# A minibinder for a rhodanese domain-containing protein

The target is a rhodanese domain-containing protein from Deferribacterales.

Target sequence: MSCEPGQVLNADGGGRRNSSIISAADFVKLQPETIQVIDIRTKNDFSKDGLKGAVNIFLHDIVNEADKIDKSRPVYVYCANGSKGSIAVMVLRDLGFEVYNIDGGLNAFKEAGII

Starting binder: MYRELKERLERLIEAGKLEEVLEVIREAGDVPIRFIMGIIRNAMRKAKDDEKRRFIKEIMKEILKIKLN

Folding the sequences together gives this model.
């Protein structure tokens, strides 16, 4: 990685920008085959309105099911409003994943009319 | 502000004392989960073998049970 020392876009969370969070607007620009999307809500919530292409892994089970996640691609997590996604980021980073929380969660997509 | 808690958890993690680690975490119910996970991150970074990494993963699983209800 040839990033300059002054950039604050890395996953360690230092600096003015939080590199562990992505906006809904920036998320929708990503190519689906280059990323993994995890819905950390309950199975029931996921079945009602989960994003197409997402894999459902309930937050409480995320350590136990982490072997289902490919470490070679960035991971994007979401919950309903973004608050619990920060926990998933902390856990998955401790396990060695490159991971980001979708800011505002599923609600951000609904408010923007994307879903 | 949480130096004593951090040092106590680090000693117990190094000693491999799972139930004692969890009891300390339960007693620290008002400590933010972010602080506890920071201690875990340092322990994982310092882990020298897979046995220690598996032990720390077990702690992480139990933290989620304790902190998320």
């Amino acid at each position: 990685m040839s990033c300059e020392p002054g950039q604050v876009l890395n996953a360690d969370g230092g600096g003015r920008r939080n590199s562990s969070i992505i906006s809904a607007a920036d998320f929708v620009k990503l190519q689906p085959e280059t990323i993994q999307v995890i819905d950390i809500r309950t199975k029931n919530d996921f079945s009602k309105d989960g994003l197409k292409g997402a894999v459902n892994i309930f937050l409480h089970d995320i350590v136990n099911e982490a072997d289902k996640i490919d470490k070679s691609r960035p991971v994007y997590v979401y919950c309903a409003n973004g608050s619990k996604g920060s926990i998933a980021v902390m856990v998955l980073r401790d396990l060695g994943f490159e991971v980001y929380n979708i800011d505002g969660g599923l609600n951000a997509f609904k408010e923007a009319g994307i879903i | 502000m949480y130096r004593e808690l951090k040092e106590r958890l680090e000693r117990l993690i190094e000693a491999g004392k799972l139930e004692e680690v969890l009891e300390v975490i339960r007693e620290a119910g008002d400590v933010p989960i972010r602080f506890i996970m920071g201690i875990i991150r340092n322990a994982m970074r310092k882990a020298k073998d897979d046995e220690k990494r598996r032990f720390i993963k077990e702690i992480m699983k139990e933290i989620l049970k304790i902190k998320l209800n």

All structures and binding effects here are model predictions, and experiments might show otherwise.

## The binder's tail and helix 3

How does R54E+L68V change predicted affinity for the target?

Prediction: It probably raises it. In the binder's tail, L68 lay against target L59 and H60. The shorter valine meets H60, K84 and I87 and hydrogen-bonds to H60 through the backbone, suggesting a closer fit. Binder L64 gains target L59, though it and binder M60 lose V91. Position 54, in helix 4, makes no lasting contact either way, but neither mutation is tested alone. Both enter the incumbent, the best design so far.

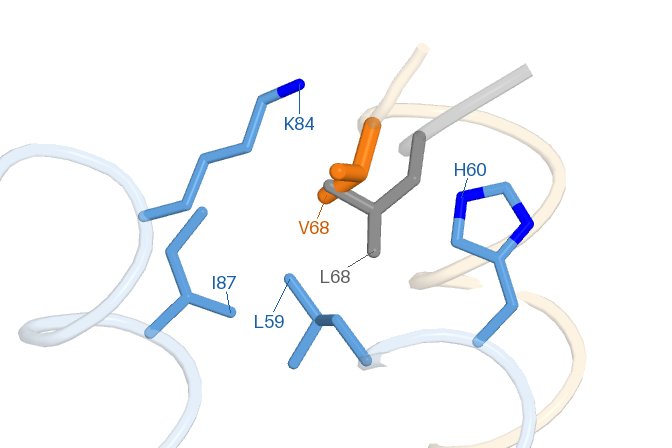
L68V beside target L59, H60, K84 and I87, with the old side chain gray, the new one orange and target residues blue. Throughout, dashed lines are the polar contacts of just the one model drawn; some don't hold up in repeat predictions, and the text doesn't count them.

Does M37L leave the target bound more firmly in the model than the incumbent does?

Prediction: Yes, far more firmly. On helix 3, methionine rested against target M90, whereas leucine also reaches V91. Its branched, less flexible side chain probably suits this hydrophobic patch better. M37L is carried forward.

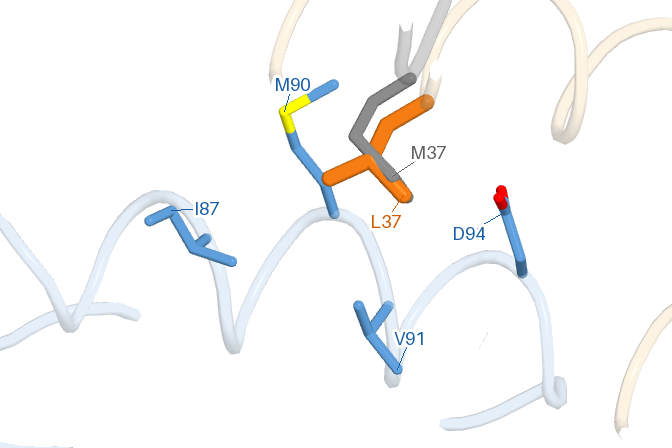
M37L with target I87, M90, V91 and D94.

How would you rate L37D+N69Q as a change to binding?

Prediction: Very harmful, most likely. Aspartate keeps target M90 but loses V91 and brings negative charge near D94, a plausible repulsion. The terminal N69 only grazed target H60 and K84; glutamine gains a backbone hydrogen bond to K84. Meanwhile, binder R34 loses M90 and V68 stops packing against H60. The incumbent stays.

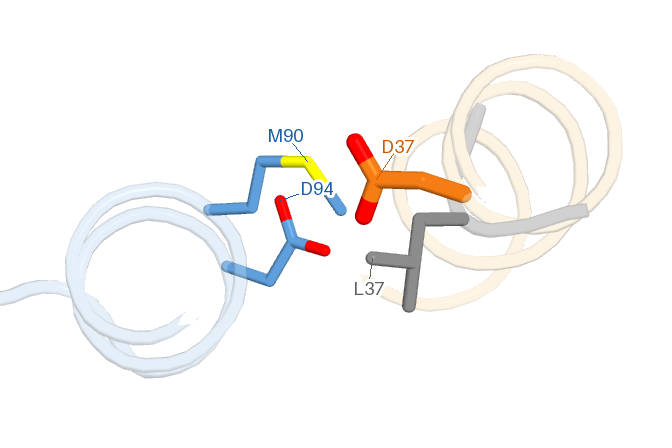
L37D near target M90 and D94, with the old binder laid onto the new pose.

## Helix 4 and neighbouring positions

Is M44P+K61L tolerated without loss of predicted affinity?

Prediction: No, much is lost, and the binder cannot be placed reliably, so new contacts are unknown. Binder K61, on helix 4, lies against target V63 and N64, donating a hydrogen bond to N64 that leucine's side chain cannot. M44 only brushes target D94, but proline could disrupt helix 3.

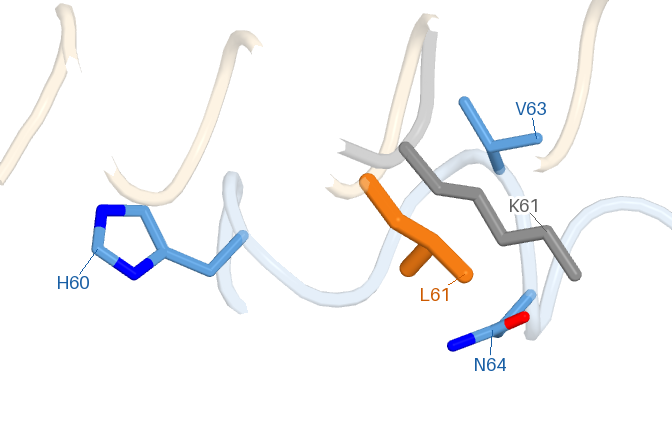
K61L overlaid on the earlier pose near target H60, V63 and N64.

What would K61E+L64F+N69D do to complex formation?

Prediction: It is strongly disfavoured, with no dependable pose. Binder L64 lightly touches a largely hydrophobic target patch of L59, H60, I62, V63, I87 and V91, where phenylalanine may be too bulky. Glutamate removes the lysine's hydrogen-bond donor, and aspartate adds charge to the tail.

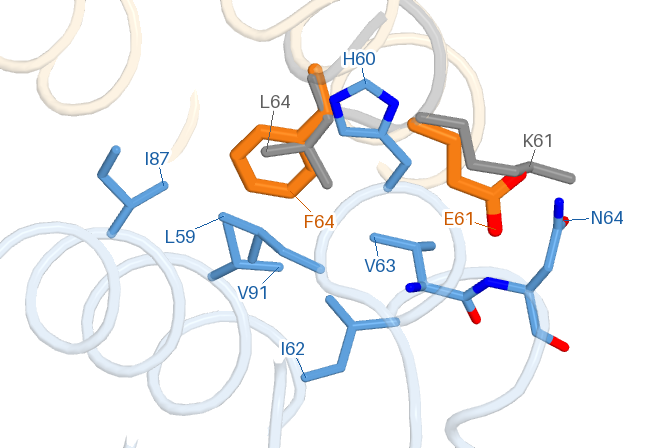
L64F and K61E overlaid on the earlier pose near target L59, V63, N64 and V91.

How does K61Q+L64R+N69S affect modelled affinity?

Prediction: It probably lowers it sharply, and the docking is uncertain. Glutamine can donate hydrogen bonds but may not reach target N64 as lysine does. Arginine brings charge to the hydrophobic patch, while serine replaces a residue with little contact.

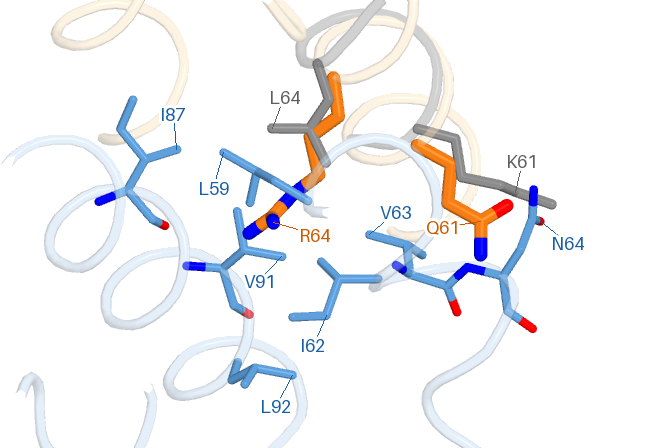
L64R and K61Q overlaid on the earlier pose near target L59, V63, N64 and I87.

Would L37A+L64K be expected to grip more firmly than the incumbent?

Prediction: No, far less firmly, and no clear arrangement emerges. Alanine is probably too short to span target M90 and V91, and lysine would be costly to bury near L59 and I87.

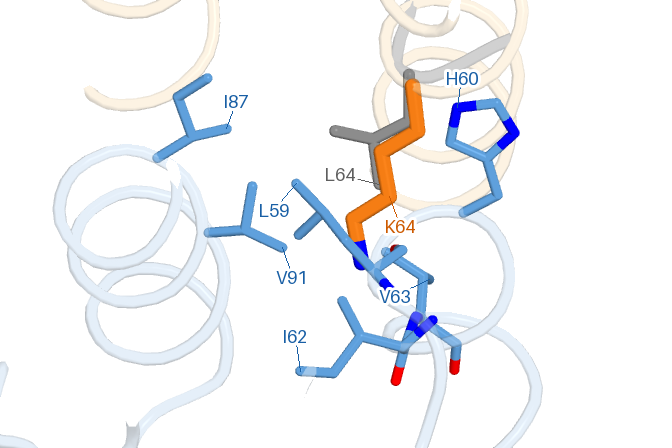
L64K overlaid on the earlier pose near target L59, V63, I87 and V91.

What is your verdict on L37Q+K57R+L64F?

Prediction: Very harmful to binding, most likely, leaving the pose unresolved. Glutamine puts a polar group by target M90 and V91, and phenylalanine may again crowd position 64. Arginine keeps the charge of binder K57 but could sit differently against that residue's partner, target L95.

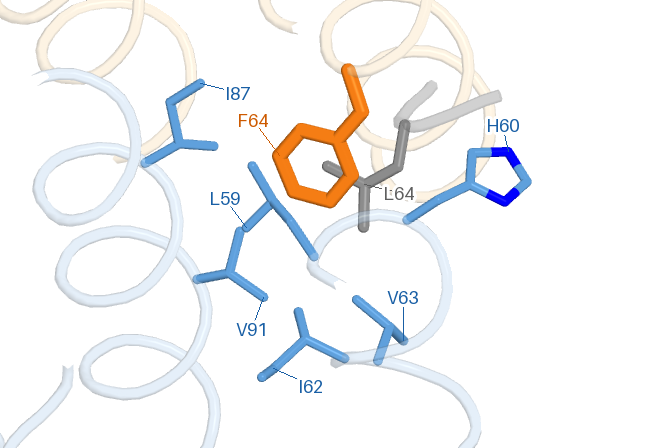
L64F among target L59, H60, I62, V63, I87 and V91.

## The face of helix 3 and the terminal loop

Can the binder accept R34E+M44W+V68M without losing predicted affinity?

Prediction: No, the loss is large and the placement unreliable. Binder R34 leans on target M90, and glutamate shortens it and reverses its charge. Tryptophan adds bulk near target D94. Methionine may be too long where V68 now meets target L59, H60 and K84.

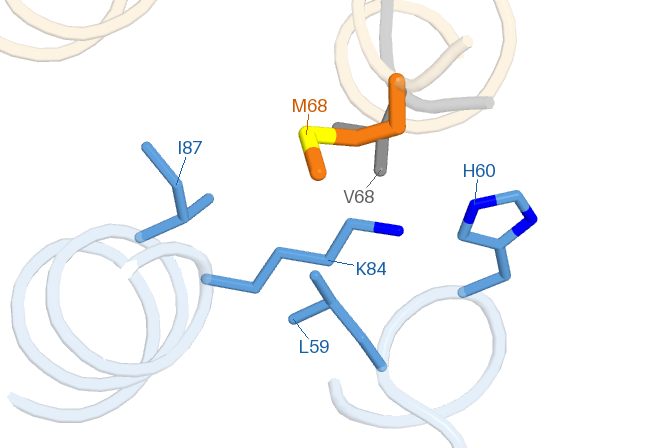
V68M beside target L59, H60, K84 and I87.

What do you expect of L37I+K61H+V68N for complex formation?

Prediction: It is heavily disfavoured, and no convincing pose appears. Isoleucine stays hydrophobic but branches nearer the backbone, perhaps fitting target M90 and V91 less well. Histidine may fall short of target N64, and asparagine makes valine's contact surface polar. Any of these could be responsible.

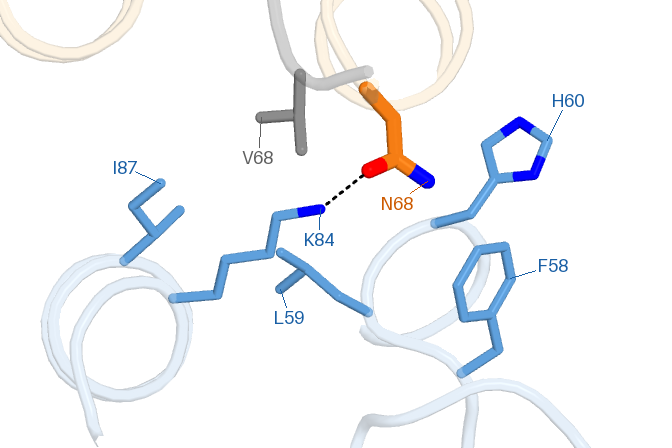
V68N with target F58, L59, H60, K84 and I87.

Which way does G38D+M44Y move predicted affinity?

Prediction: Probably far down, without a settled binding mode. Binder G38 and M44 only skim target M90 and D94, respectively, so those contacts explain little. Perhaps neither site has room for a larger side chain.

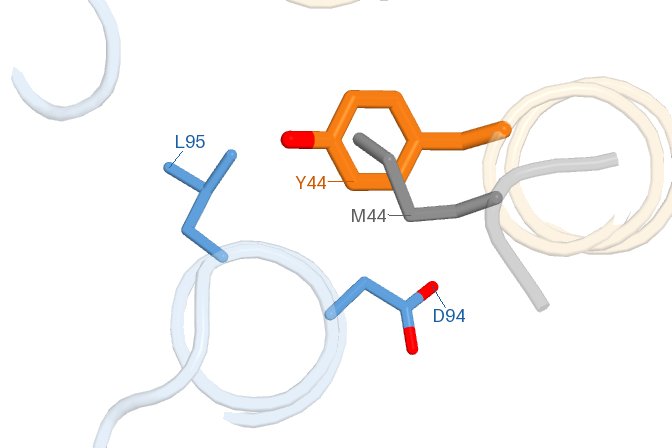
M44Y near target D94 and L95.

Does M44V+M60Y+K61Q hold the target more tightly in the model?

Prediction: No, much more loosely, in no well-defined position. Binder M60 rests on target L95, where a rigid tyrosine ring may not fit. Glutamine again puts the bond to target N64 at risk, and valine is less comfortable in a helix than methionine.

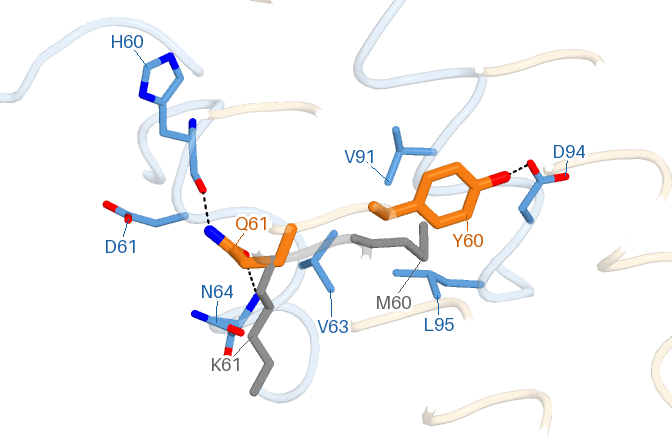
K61Q and M60Y near target V63, N64, D94 and L95.

How should we judge L37H+V68N?

Prediction: Most likely very damaging to binding, with the geometry left in doubt. Both mutations make nonpolar contacts more polar, one at target M90 and V91, the other at L59, H60 and K84. Stripping water from these new groups may cost more than they return.

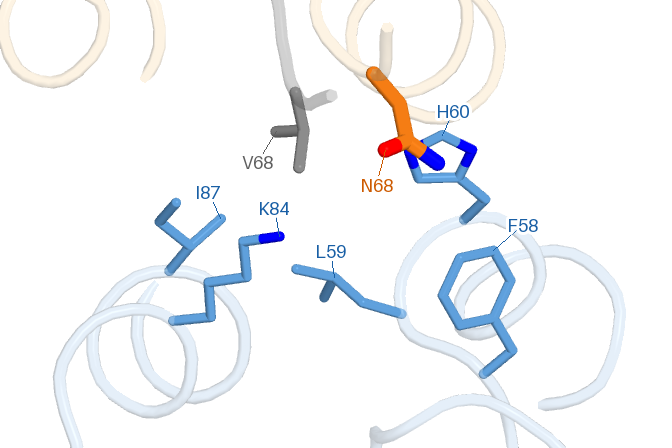
V68N overlaid on the earlier pose near target L59, H60, K84 and I87.

## Across helices 3 and 4

Is G38W+R41K+L64A tolerated, as far as predicted affinity goes?

Prediction: No, affinity falls steeply and no trustworthy pose remains. Binder R41, on helix 3, packs against target R93 and D94 and forms a salt bridge with D94, despite R93's like charge. Lysine may not reproduce that geometry. Tryptophan could collide with target M90, and alanine could leave a gap at position 64.

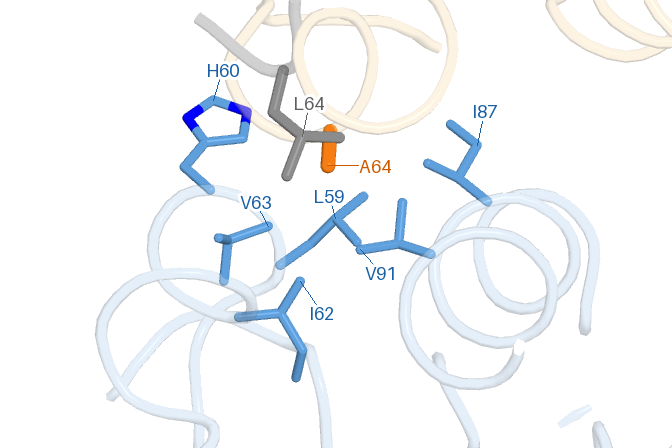
L64A among target L59, H60, I62, V63, I87 and V91.

What follows for complex formation from M60I+L64E?

Prediction: It is strongly disfavoured, and the binder's position is unclear. Isoleucine may miss methionine's contact with target L95, while glutamate puts charge against the hydrophobic patch. Light as its contacts are, L64 may matter for both size and chemistry.

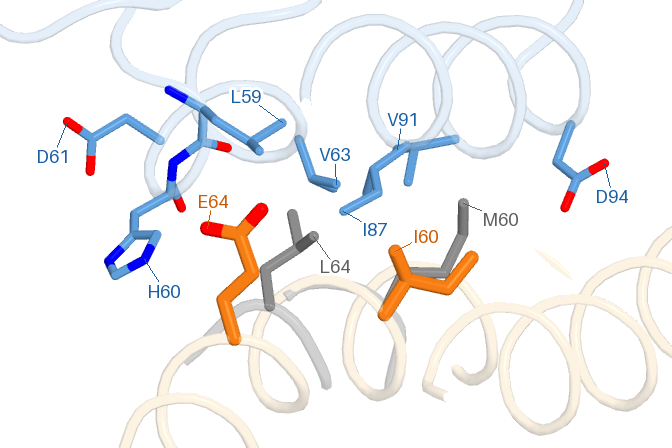
L64E and M60I overlaid on the earlier pose near target L59, V63, V91 and D94.

What happens to modelled affinity with M44I+K57R+N69Q?

Prediction: It probably drops greatly, with no firm pose to inspect. These are mild substitutions, and of the original residues only binder K57 makes a solid contact, with target L95. The contacts do not explain so large a loss.

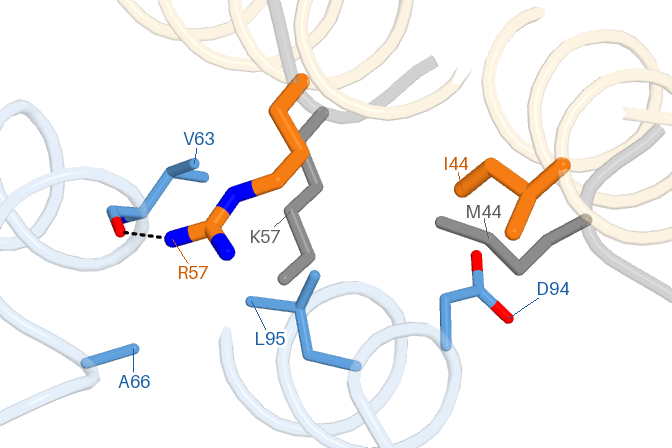
K57R and M44I near target V63, A66, D94 and L95.

Would you expect R34K+I40L+R45K to bind more firmly than the incumbent?

Prediction: Yes, more firmly. All lie on helix 3. K34 keeps arginine's contact with target M90 and adds a hydrogen bond to S86, a plausible but unisolated source of the gain. Position 40 still only grazes target D94, and position 45 has no persistent partner. This variant becomes the incumbent.

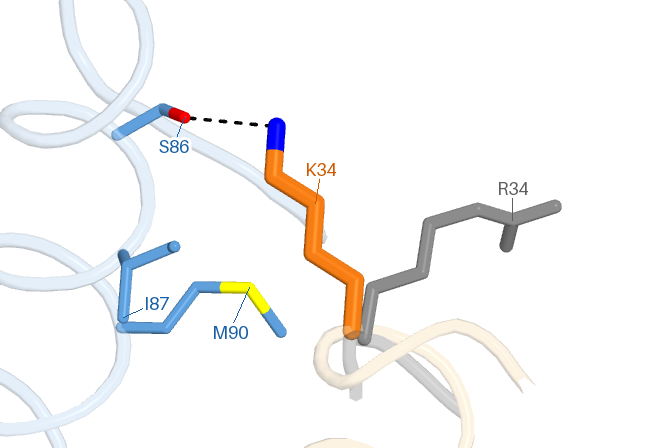
R34K with target S86, I87 and M90.

How would you rate K57V+K61Y?

Prediction: Harmful to binding, most likely, and the binder docks differently. Position 57 trades target L95 for L59 and H60. Position 61 leaves target V63 and N64 for I87, losing its hydrogen bond. The lysines may therefore help align helix 4. The incumbent stays.

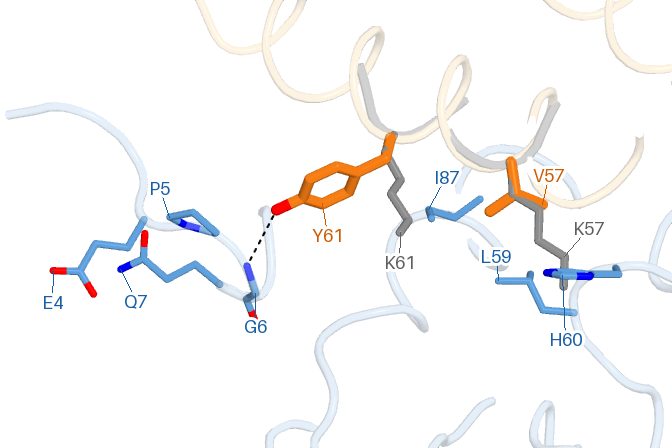
K61Y and K57V near target L59, H60 and I87, with the old binder laid onto the new pose.

## The whole interface

The best design carries R34K+M37L+I40L+R45K+R54E+L68V. It is predicted to bind far better than the start, with a confidently modelled interface.

Final binder: MYRELKERLERLIEAGKLEEVLEVIREAGDVPIKFILGILRNAMKKAKDDEKREFIKEIMKEILKIKVN

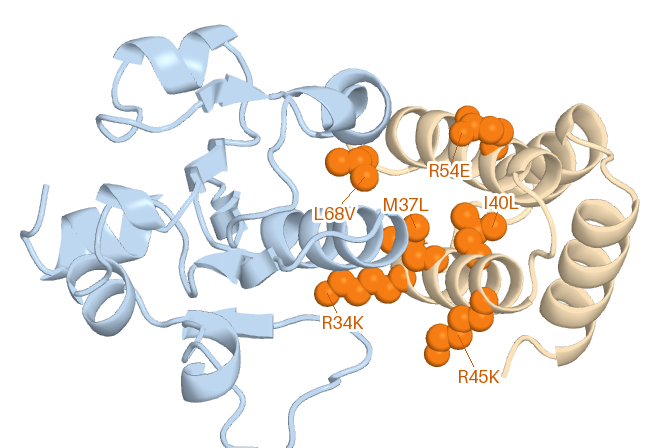
The final complex, with the target pale blue, the binder pale orange and side chains that differ from the start as orange spheres.

What does this target want? The predictions favor moderately sized hydrophobic side chains at the centre. Best supported is leucine at binder position 37, against target M90 and V91. Binder I33 covers target I87, L64 meets L59, and the compact V68 lies against L59, H60 and K84. Backbone hydrogen bonds from binder positions 64, 68 and 69 secure this end to target H60 and K84.

Around that centre, the predictions favor long, positively charged side chains: binder K34 bonding to target S86, R41 pairing with D94, K61 bonding to N64, and K57 resting on L95. Binder M60 adds packing against target D94.

They disfavor polar or charged residues at binder positions 37, 64 and 68, resizing L64, adding bulk at 38, and replacing M44, K57, M60 or K61. These warnings come from combined mutations, so each position's share remains uncertain.